Nanobody design against archaeal ribonuclease P protein component 1

The target is ribonuclease P protein component 1 from Archaea.

Target sequence: MLQQEKKRQQALQILKTNFINSFLENKLHPQIKGRVINETKNSFLVETNQGEKRTLKQNNIFTFTFQDKKKYKINGNLLVGNIWERLKKY

Starting nanobody, numbered sequentially along the chain: EVQLVESGGGVVQPGRSLRLSCAASGFTISDYEMHWVRQAPGKGLEWIGYIALGSHTEYNPSLKSLVTISRDDSTNTLYLQMNSLRAEDTAIYYCAKNDSGISLPNSLDWLDYWGKGTLVTVSS

The predicted pose of the binder on its target:
């Protein structure tokens, strides 16, 4: 009963987090994987082993590993907007 | 109201192929991560795979060569194609929806809506 509400609240908190310094992998473009160094409304800039690469948020699926080692798979369409916009939205 | 209705189960002979369907209503299937999961008699739930935006698929490595997940956006229907069926594939097969667009890897806890399942029995 309360477990679905806990999952919803957890999802909202993840969507409002700062992704800078998390480890990102784009599931649709797996060559784009590495540390998030910058974020714009529509993209992440990722430090990969082949240099800095930009990936669009929309229509991609990402795995993020955060500093506490927790890992989430997130539909990038939910991430459109900078941190300020997501804090207001969610 | 979100509804998922599986169909296409039944008794099939070993070595045959079978395609299961999952008719979805109450949402647009291509907007969400859709999964297939099965449960053999007396066993736990076994994740089969998913299809998501961009027709991106991922499969349980132990089943990857035996199954294909697809969908038809015009009919809002999810499919599971299974090939070279064996007795061990006897199970209730469920389709399930991840509602939030967020999940933990290899966790069924984030599958929010489930169908009632369709029974596949592989027997001579």
């Amino acid at each position: 009963m309360l477990q679905q509400e806990k999952k919803r609240q957890q999802a909202l908190q993840i969507l409002k987090t700062n992704f800078i310094n998390s480890f990102l992998e784009n599931k649709l473009h797996p060559q784009i994987k590495g540390r998030v160094i910058n974020e714009t409304k529509n993209s992440f800039l990722v430090e990969t082993n082949q240099g800095e690469k930009r990936t669009l948020k929309q229509n991609n699926i990402f795995t993020f590993t955060f500093q506490d080692k927790k890992k989430y798979k997130i539909n990038g369409n939910l991430l459109v907007g900078n941190i300020w916009e997501r804090l207001k939205k969610y | 109201e979100v509804q998922l209705v599986e169909s296409g189960g039944g008794v099939v002979q070993p070595g045959r192929s079978l395609r299961l369907s999952c008719a979805a209503s109450g949402f647009t299937i291509s907007d969400y991560e859709m999964h297939w999961v099965r449960q053999a008699p007396g066993k736990g739930l076994e994740w089969i795979g998913y299809i998501a935006l961009g027709s991106h698929t991922e499969y349980n490595p132990s089943l990857k060569s035996l199954v294909t997940i697809s969908r038809d956006d015009s009919t809002n229907t999810l499919y599971l194609q299974m090939n070279s069926l064996r007795a061990e594939d006897t199970a209730i097969y469920y389709c399930a929806k991840n509602d939030s667009g967020i999940s933990l890897p290899n966790s069924l806890d984030w599958l929010d809506y489930w169908g009632k399942g369709t029974l596949v029995t592989v027997s001579s």

All structures and outcomes here are computed predictions about the interface, and none has been checked by experiment.

The first variant is H56Y/L104Q. Binder H56, in CDR2, rests against target K27, L28 and I61, and binder L104, in CDR3, against target Y72. The pair gives a predicted gain and becomes the incumbent, the design on which further mutations are made. Both new residues keep the same partners, while binder L53 loses target N60. A larger ring at 56 or a more polar residue at 104 may help, but the contacts do not explain the gain.

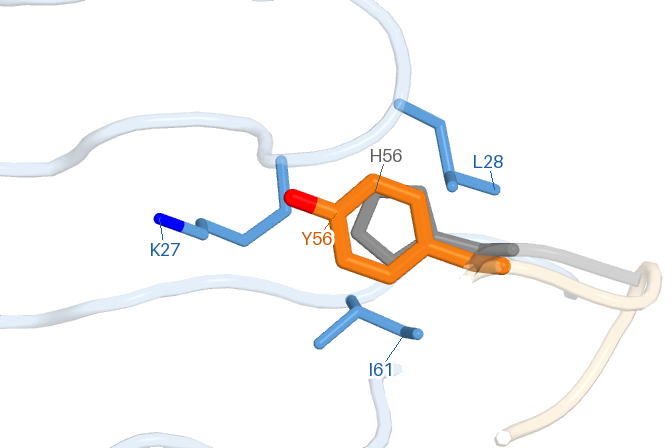
H56Y beside target K27, L28 and I61, with the old side chain gray, the new one orange and target residues blue. Each close-up shows one of several predicted models, with close polar atoms joined by dashes; a bond that most other predictions lack is treated as absent in the text.

E33Y/L53Y replaces a CDR1 glutamate that forms a salt bridge with target K73 and a CDR2 leucine that touches target N59 and I61. The predicted loss is large, and the incumbent stays. The variant cannot be placed reliably on the target. Losing the charge pair or crowding the site with rings could each be responsible.

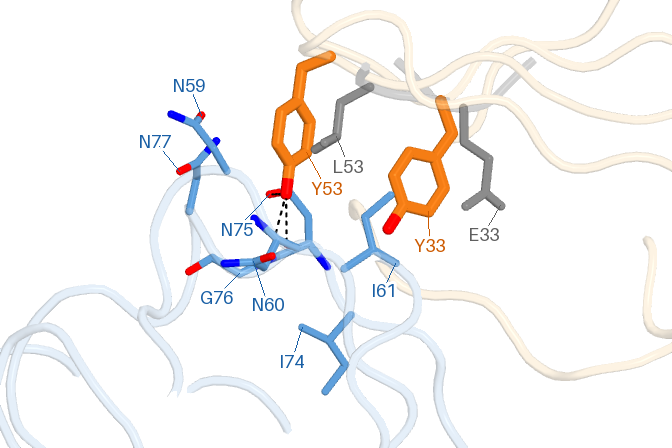
L53Y and E33Y with target N59, N60, I61 and N75.

In Y50D/I102D, the CDR2 tyrosine being replaced lies along target K73, and the CDR3 isoleucine sits among target A11, I14, L15, Y72 and I74. This variant is predicted to bind far more weakly and is dropped. No dependable binding mode emerges. Burying a charge in that hydrophobic patch is probably costly, though the lost tyrosine may matter too.

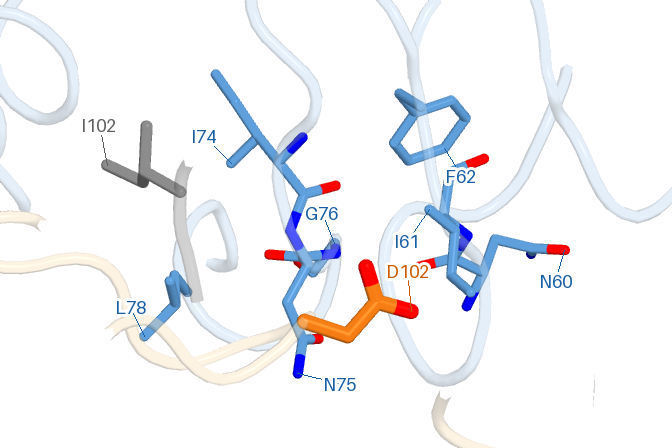
I102D laid onto the incumbent's pose, with target I61, F62, I74 and L78.

E58Y changes a CDR2 residue that pairs with target K27. It is computed to be unfavorable and is not kept. The tyrosine finds no lasting partner, which suggests that the salt bridge is what makes this position useful.

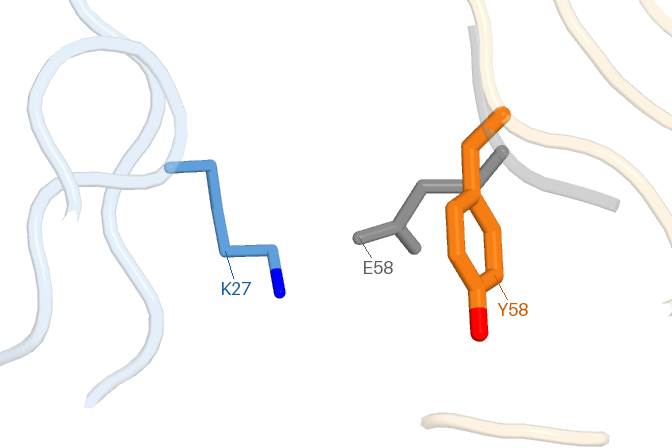
E58Y with target K27.

Next comes E33V/S103Q/W110Q. Binder E33 pairs with target K73; in CDR3, S103 hydrogen-bonds to that lysine, including backbone to backbone, and W110 covers target K7 and Q10. A large predicted loss leaves the incumbent in place. The modelled complex is too uncertain to read, but removing both a salt bridge and a broad aromatic surface is a plausible cause.

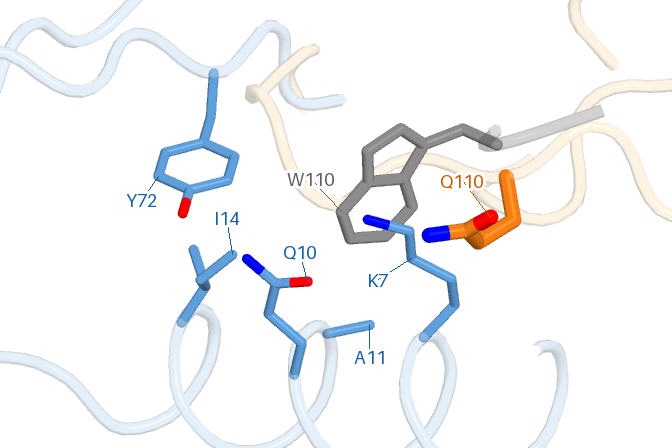
W110Q laid onto the incumbent's pose, with target K7, Q10 and A11.

A52V enlarges a CDR2 residue that only grazes target I61. The variant is predicted to bind more tightly and becomes the incumbent. Valine now sits against target I61, and binder L53 gains target L28 and N60, although binder Y56 gives up I61. The added methyl groups probably fill a gap over this hydrophobic strand residue.

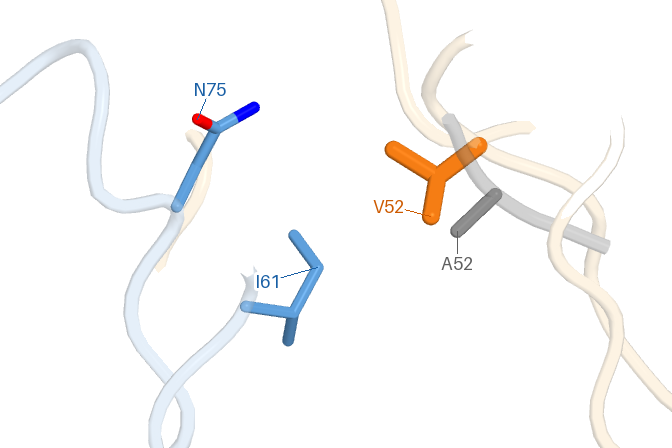
A52V with target I61 and N75.

N98Q/S100L/W110Y lies wholly in CDR3. Binder N98 has no persistent target contact, S100 brushes target A11 and L78, and W110 leans on target K7, Q10 and A11. The result is a predicted gain, and all three mutations carry forward. Binder Q98 remains free of the target, L100 meets target R8 and L12, and Y110 retains target K7. Binder D109 and D112 gain salt bridges to target K7 and R8 respectively, and binder Y50 gains a hydrogen bond to target K73. A better fit along the target helix seems likely, though no single mutation can be credited.

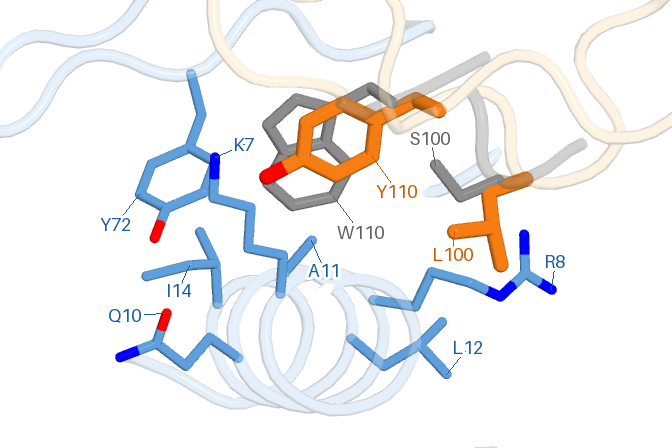
W110Y and S100L with target K7, R8, A11 and L12.

S107D alters a CDR3 serine that scarcely reaches target K7. It is computed to be favorable and joins the incumbent. The aspartate forms a salt bridge with K7, while binder D109 loses its packing against that lysine but keeps its own bridge. Extra negative charge appears to suit this basic helix face.

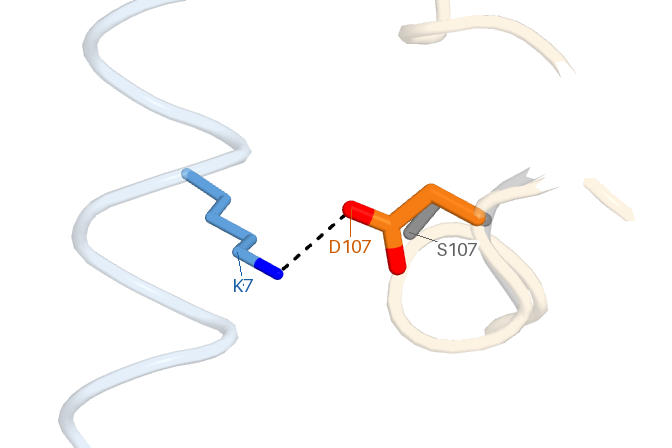
S107D with target K7.

Y56E/S103R touches two loops. Binder Y56 lies against target K27 and L28 and hydrogen-bonds to the K27 backbone, while binder S103 pairs its backbone with that of target K73. Binding is predicted to be much weaker, so neither mutation stays. With no trustworthy placement, the cause is unclear: glutamate may lose the ring's packing, and arginine may be repelled by nearby target lysines.

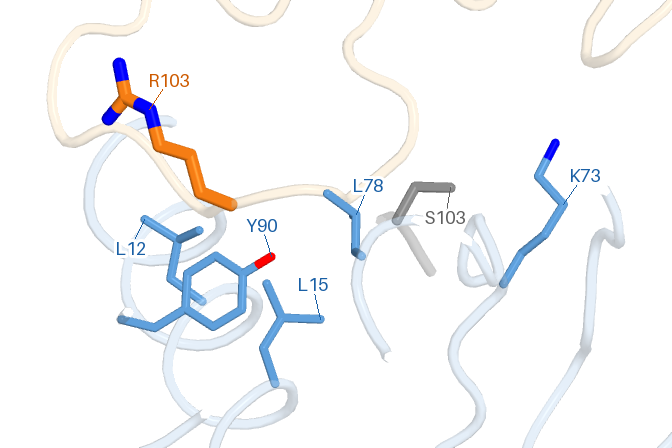
S103R laid onto the incumbent's pose, with target L15, K73 and L78.

D109K/Y110R replaces a CDR3 aspartate that touches target Q4 and bridges to target K7, along with the tyrosine resting on K7. The variant is set aside with a large predicted loss. Both new side chains only skim the helix, binder D107 loses its salt bridge, and binder I102 and P105 lose target Y72, though I102 gains target L78. Repulsion from the basic helix is a likely contributor, as is the missing ring.

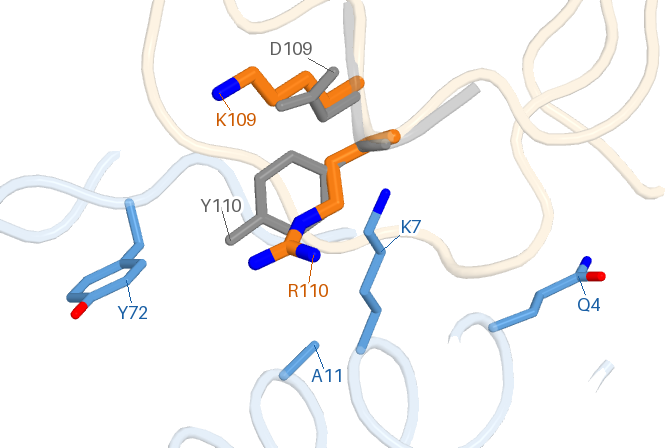
D109K and Y110R with target Q4, K7, A11 and Y72.

G101P changes a CDR3 glycine whose backbone hydrogen-bonds to that of target N75. It brings a predicted loss, and glycine is retained. Proline preserves the bond and adds contacts with target L78 and Y90, but binder Y56 loses its hydrogen bond to target K27. The rigid residue may strain the loop by more than the added contacts repay.

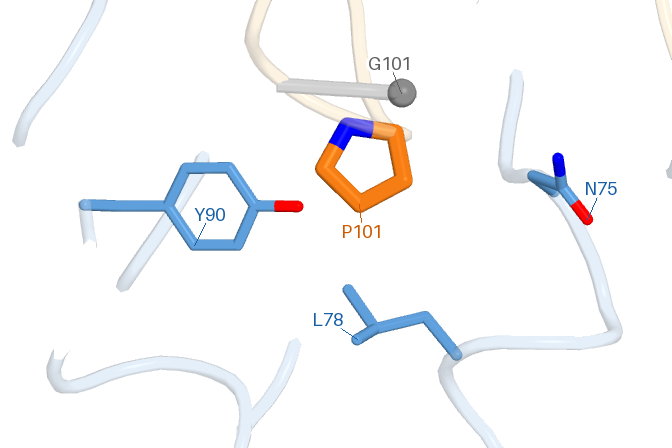
G101P with target N75, L78 and Y90.

Y110I exchanges the ring that lies against target K7 for a branched aliphatic side chain. This is computed to be strongly unfavorable, and the incumbent stands. Isoleucine makes no stable contact, binder I102 loses target I14, and binder P105 loses target Y72. The ring probably both covers the lysine's hydrocarbon stem and helps seat the rest of CDR3.

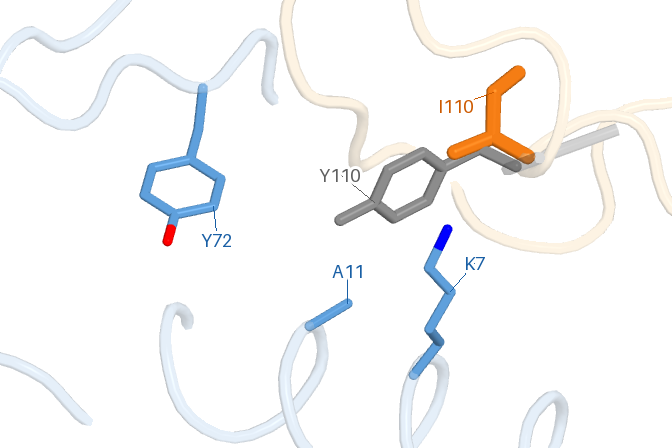
Y110I with target K7, A11 and Y72.

Q104L/P105E/D107S alters three CDR3 residues: Q104 touches target Y72, P105 touches target K71 and Y72, and D107 pairs with target K7. The variant is predicted to bind more weakly and is not adopted. Binder L104 adds target K70, and binder E105 bridges to target K27 and K71 and bonds to the K71 backbone. However, binder S107 and Y110 both let go of target K7, although binder D109 settles against it. The weaker hold on the helix, or the loss of proline's rigidity, may outweigh the new salt bridges.

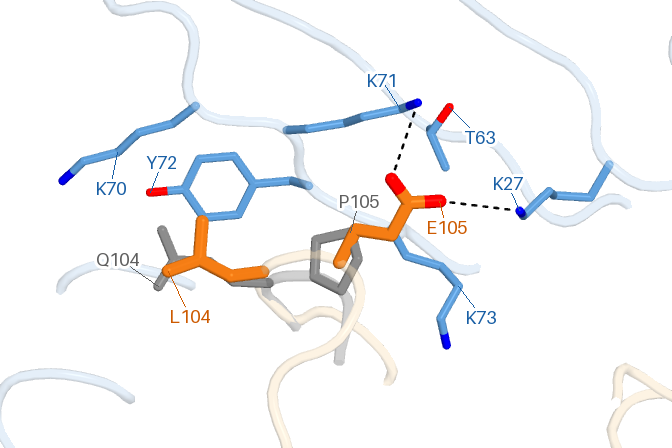
P105E and Q104L with target K27, K70, K71 and Y72.

L100S/Q104L restores two starting residues, replacing the leucine against target R8 and L12 and the glutamine against target Y72. A large predicted loss follows, and the variant is discarded. Binder S100 has no regular partner, while L104 still meets target Y72. Binder Y110 gains helix contacts, but binder Y56 loses its hydrogen bond and P105 loses target Y72. Uncovering target R8 and L12 is a plausible cause, though the two mutations are not separated.

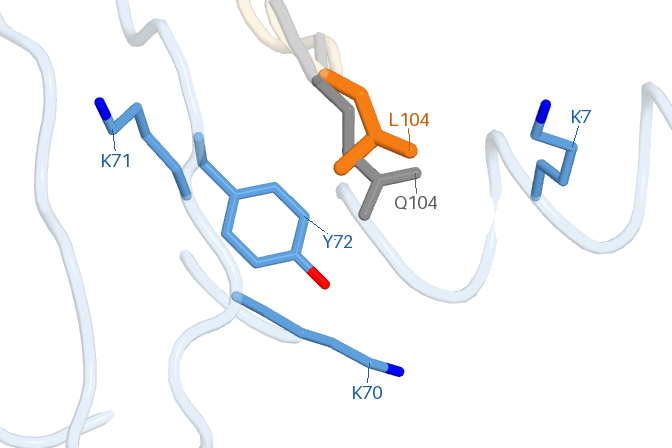
Q104L with target K70, K71 and Y72.

V52A/Y56H/Q104L also returns to starting residues. In the incumbent, V52 contacts target I61, Y56 target K27 and L28, and Q104 target Y72. The combination is predicted to bind far more weakly and is not kept. Alanine hardly reaches I61, and histidine touches it but lacks the hydrogen bond to the K27 backbone. Binder L53 and P105 lose target L28 and Y72 respectively. Looser CDR2 packing would agree with the earlier gain from A52V alone.

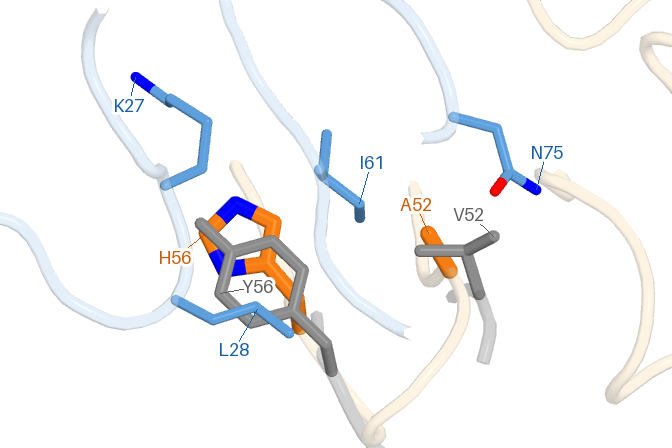
Y56H and V52A with target K27, L28 and I61.

Y50R/I102F/D112S replaces the tyrosine bonded to target K73, the isoleucine in the hydrophobic patch and the aspartate paired with target R8. It is computed to be highly unfavorable, leaving the incumbent unchanged. No convincing complex is obtained. Repulsion at 50, excess bulk at 102 and a missing salt bridge at 112 are all possible reasons.

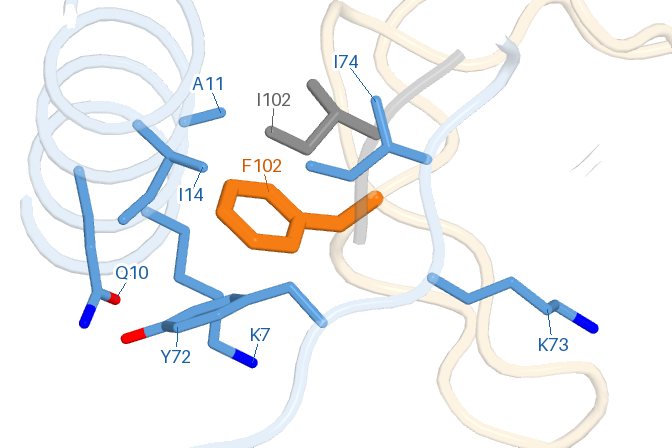
I102F with target A11, I14, Y72 and I74.

The best design overall carries A52V/H56Y/N98Q/S100L/L104Q/S107D/W110Y. Its interface is modelled with confidence, and it is predicted to bind far more tightly than the start.

Final sequence: EVQLVESGGGVVQPGRSLRLSCAASGFTISDYEMHWVRQAPGKGLEWIGYIVLGSYTEYNPSLKSLVTISRDDSTNTLYLQMNSLRAEDTAIYYCAKQDLGISQPNDLDYLDYWGKGTLVTVSS

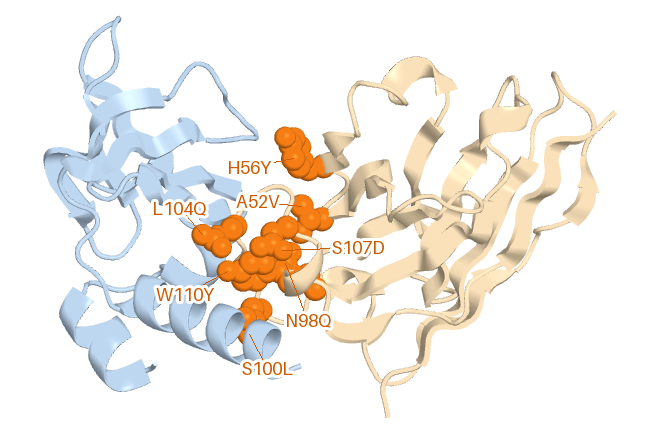
The final complex, with the target pale blue, the binder pale orange and side chains that differ from the start as orange spheres.

The predictions favor a binder that meets this target's basic residues with acids and its hydrophobic patches with aliphatic side chains. The acids are binder E33 for target K73, E58 for target K27, D107 and D109 for target K7, and D112 for target R8. The aliphatic residues are binder V52 and L53 over target I61, L100 on target R8 and L12, and I102 between the target's helix and strand. Tyrosines at binder 50, 56 and 110 cover target lysines, while binder G101 and S103 pair with the backbone of target N75 and K73. Single mutations give the clearest support to binder V52, E58, G101, D107 and Y110.

The predictions argue against removing the acids, losing the ring at binder 110 or placing proline at 101. On the less direct evidence of combined mutations, they also disfavor positive charge near the target's lysines, a small polar residue at binder 100, and a charged or bulkier one at 102.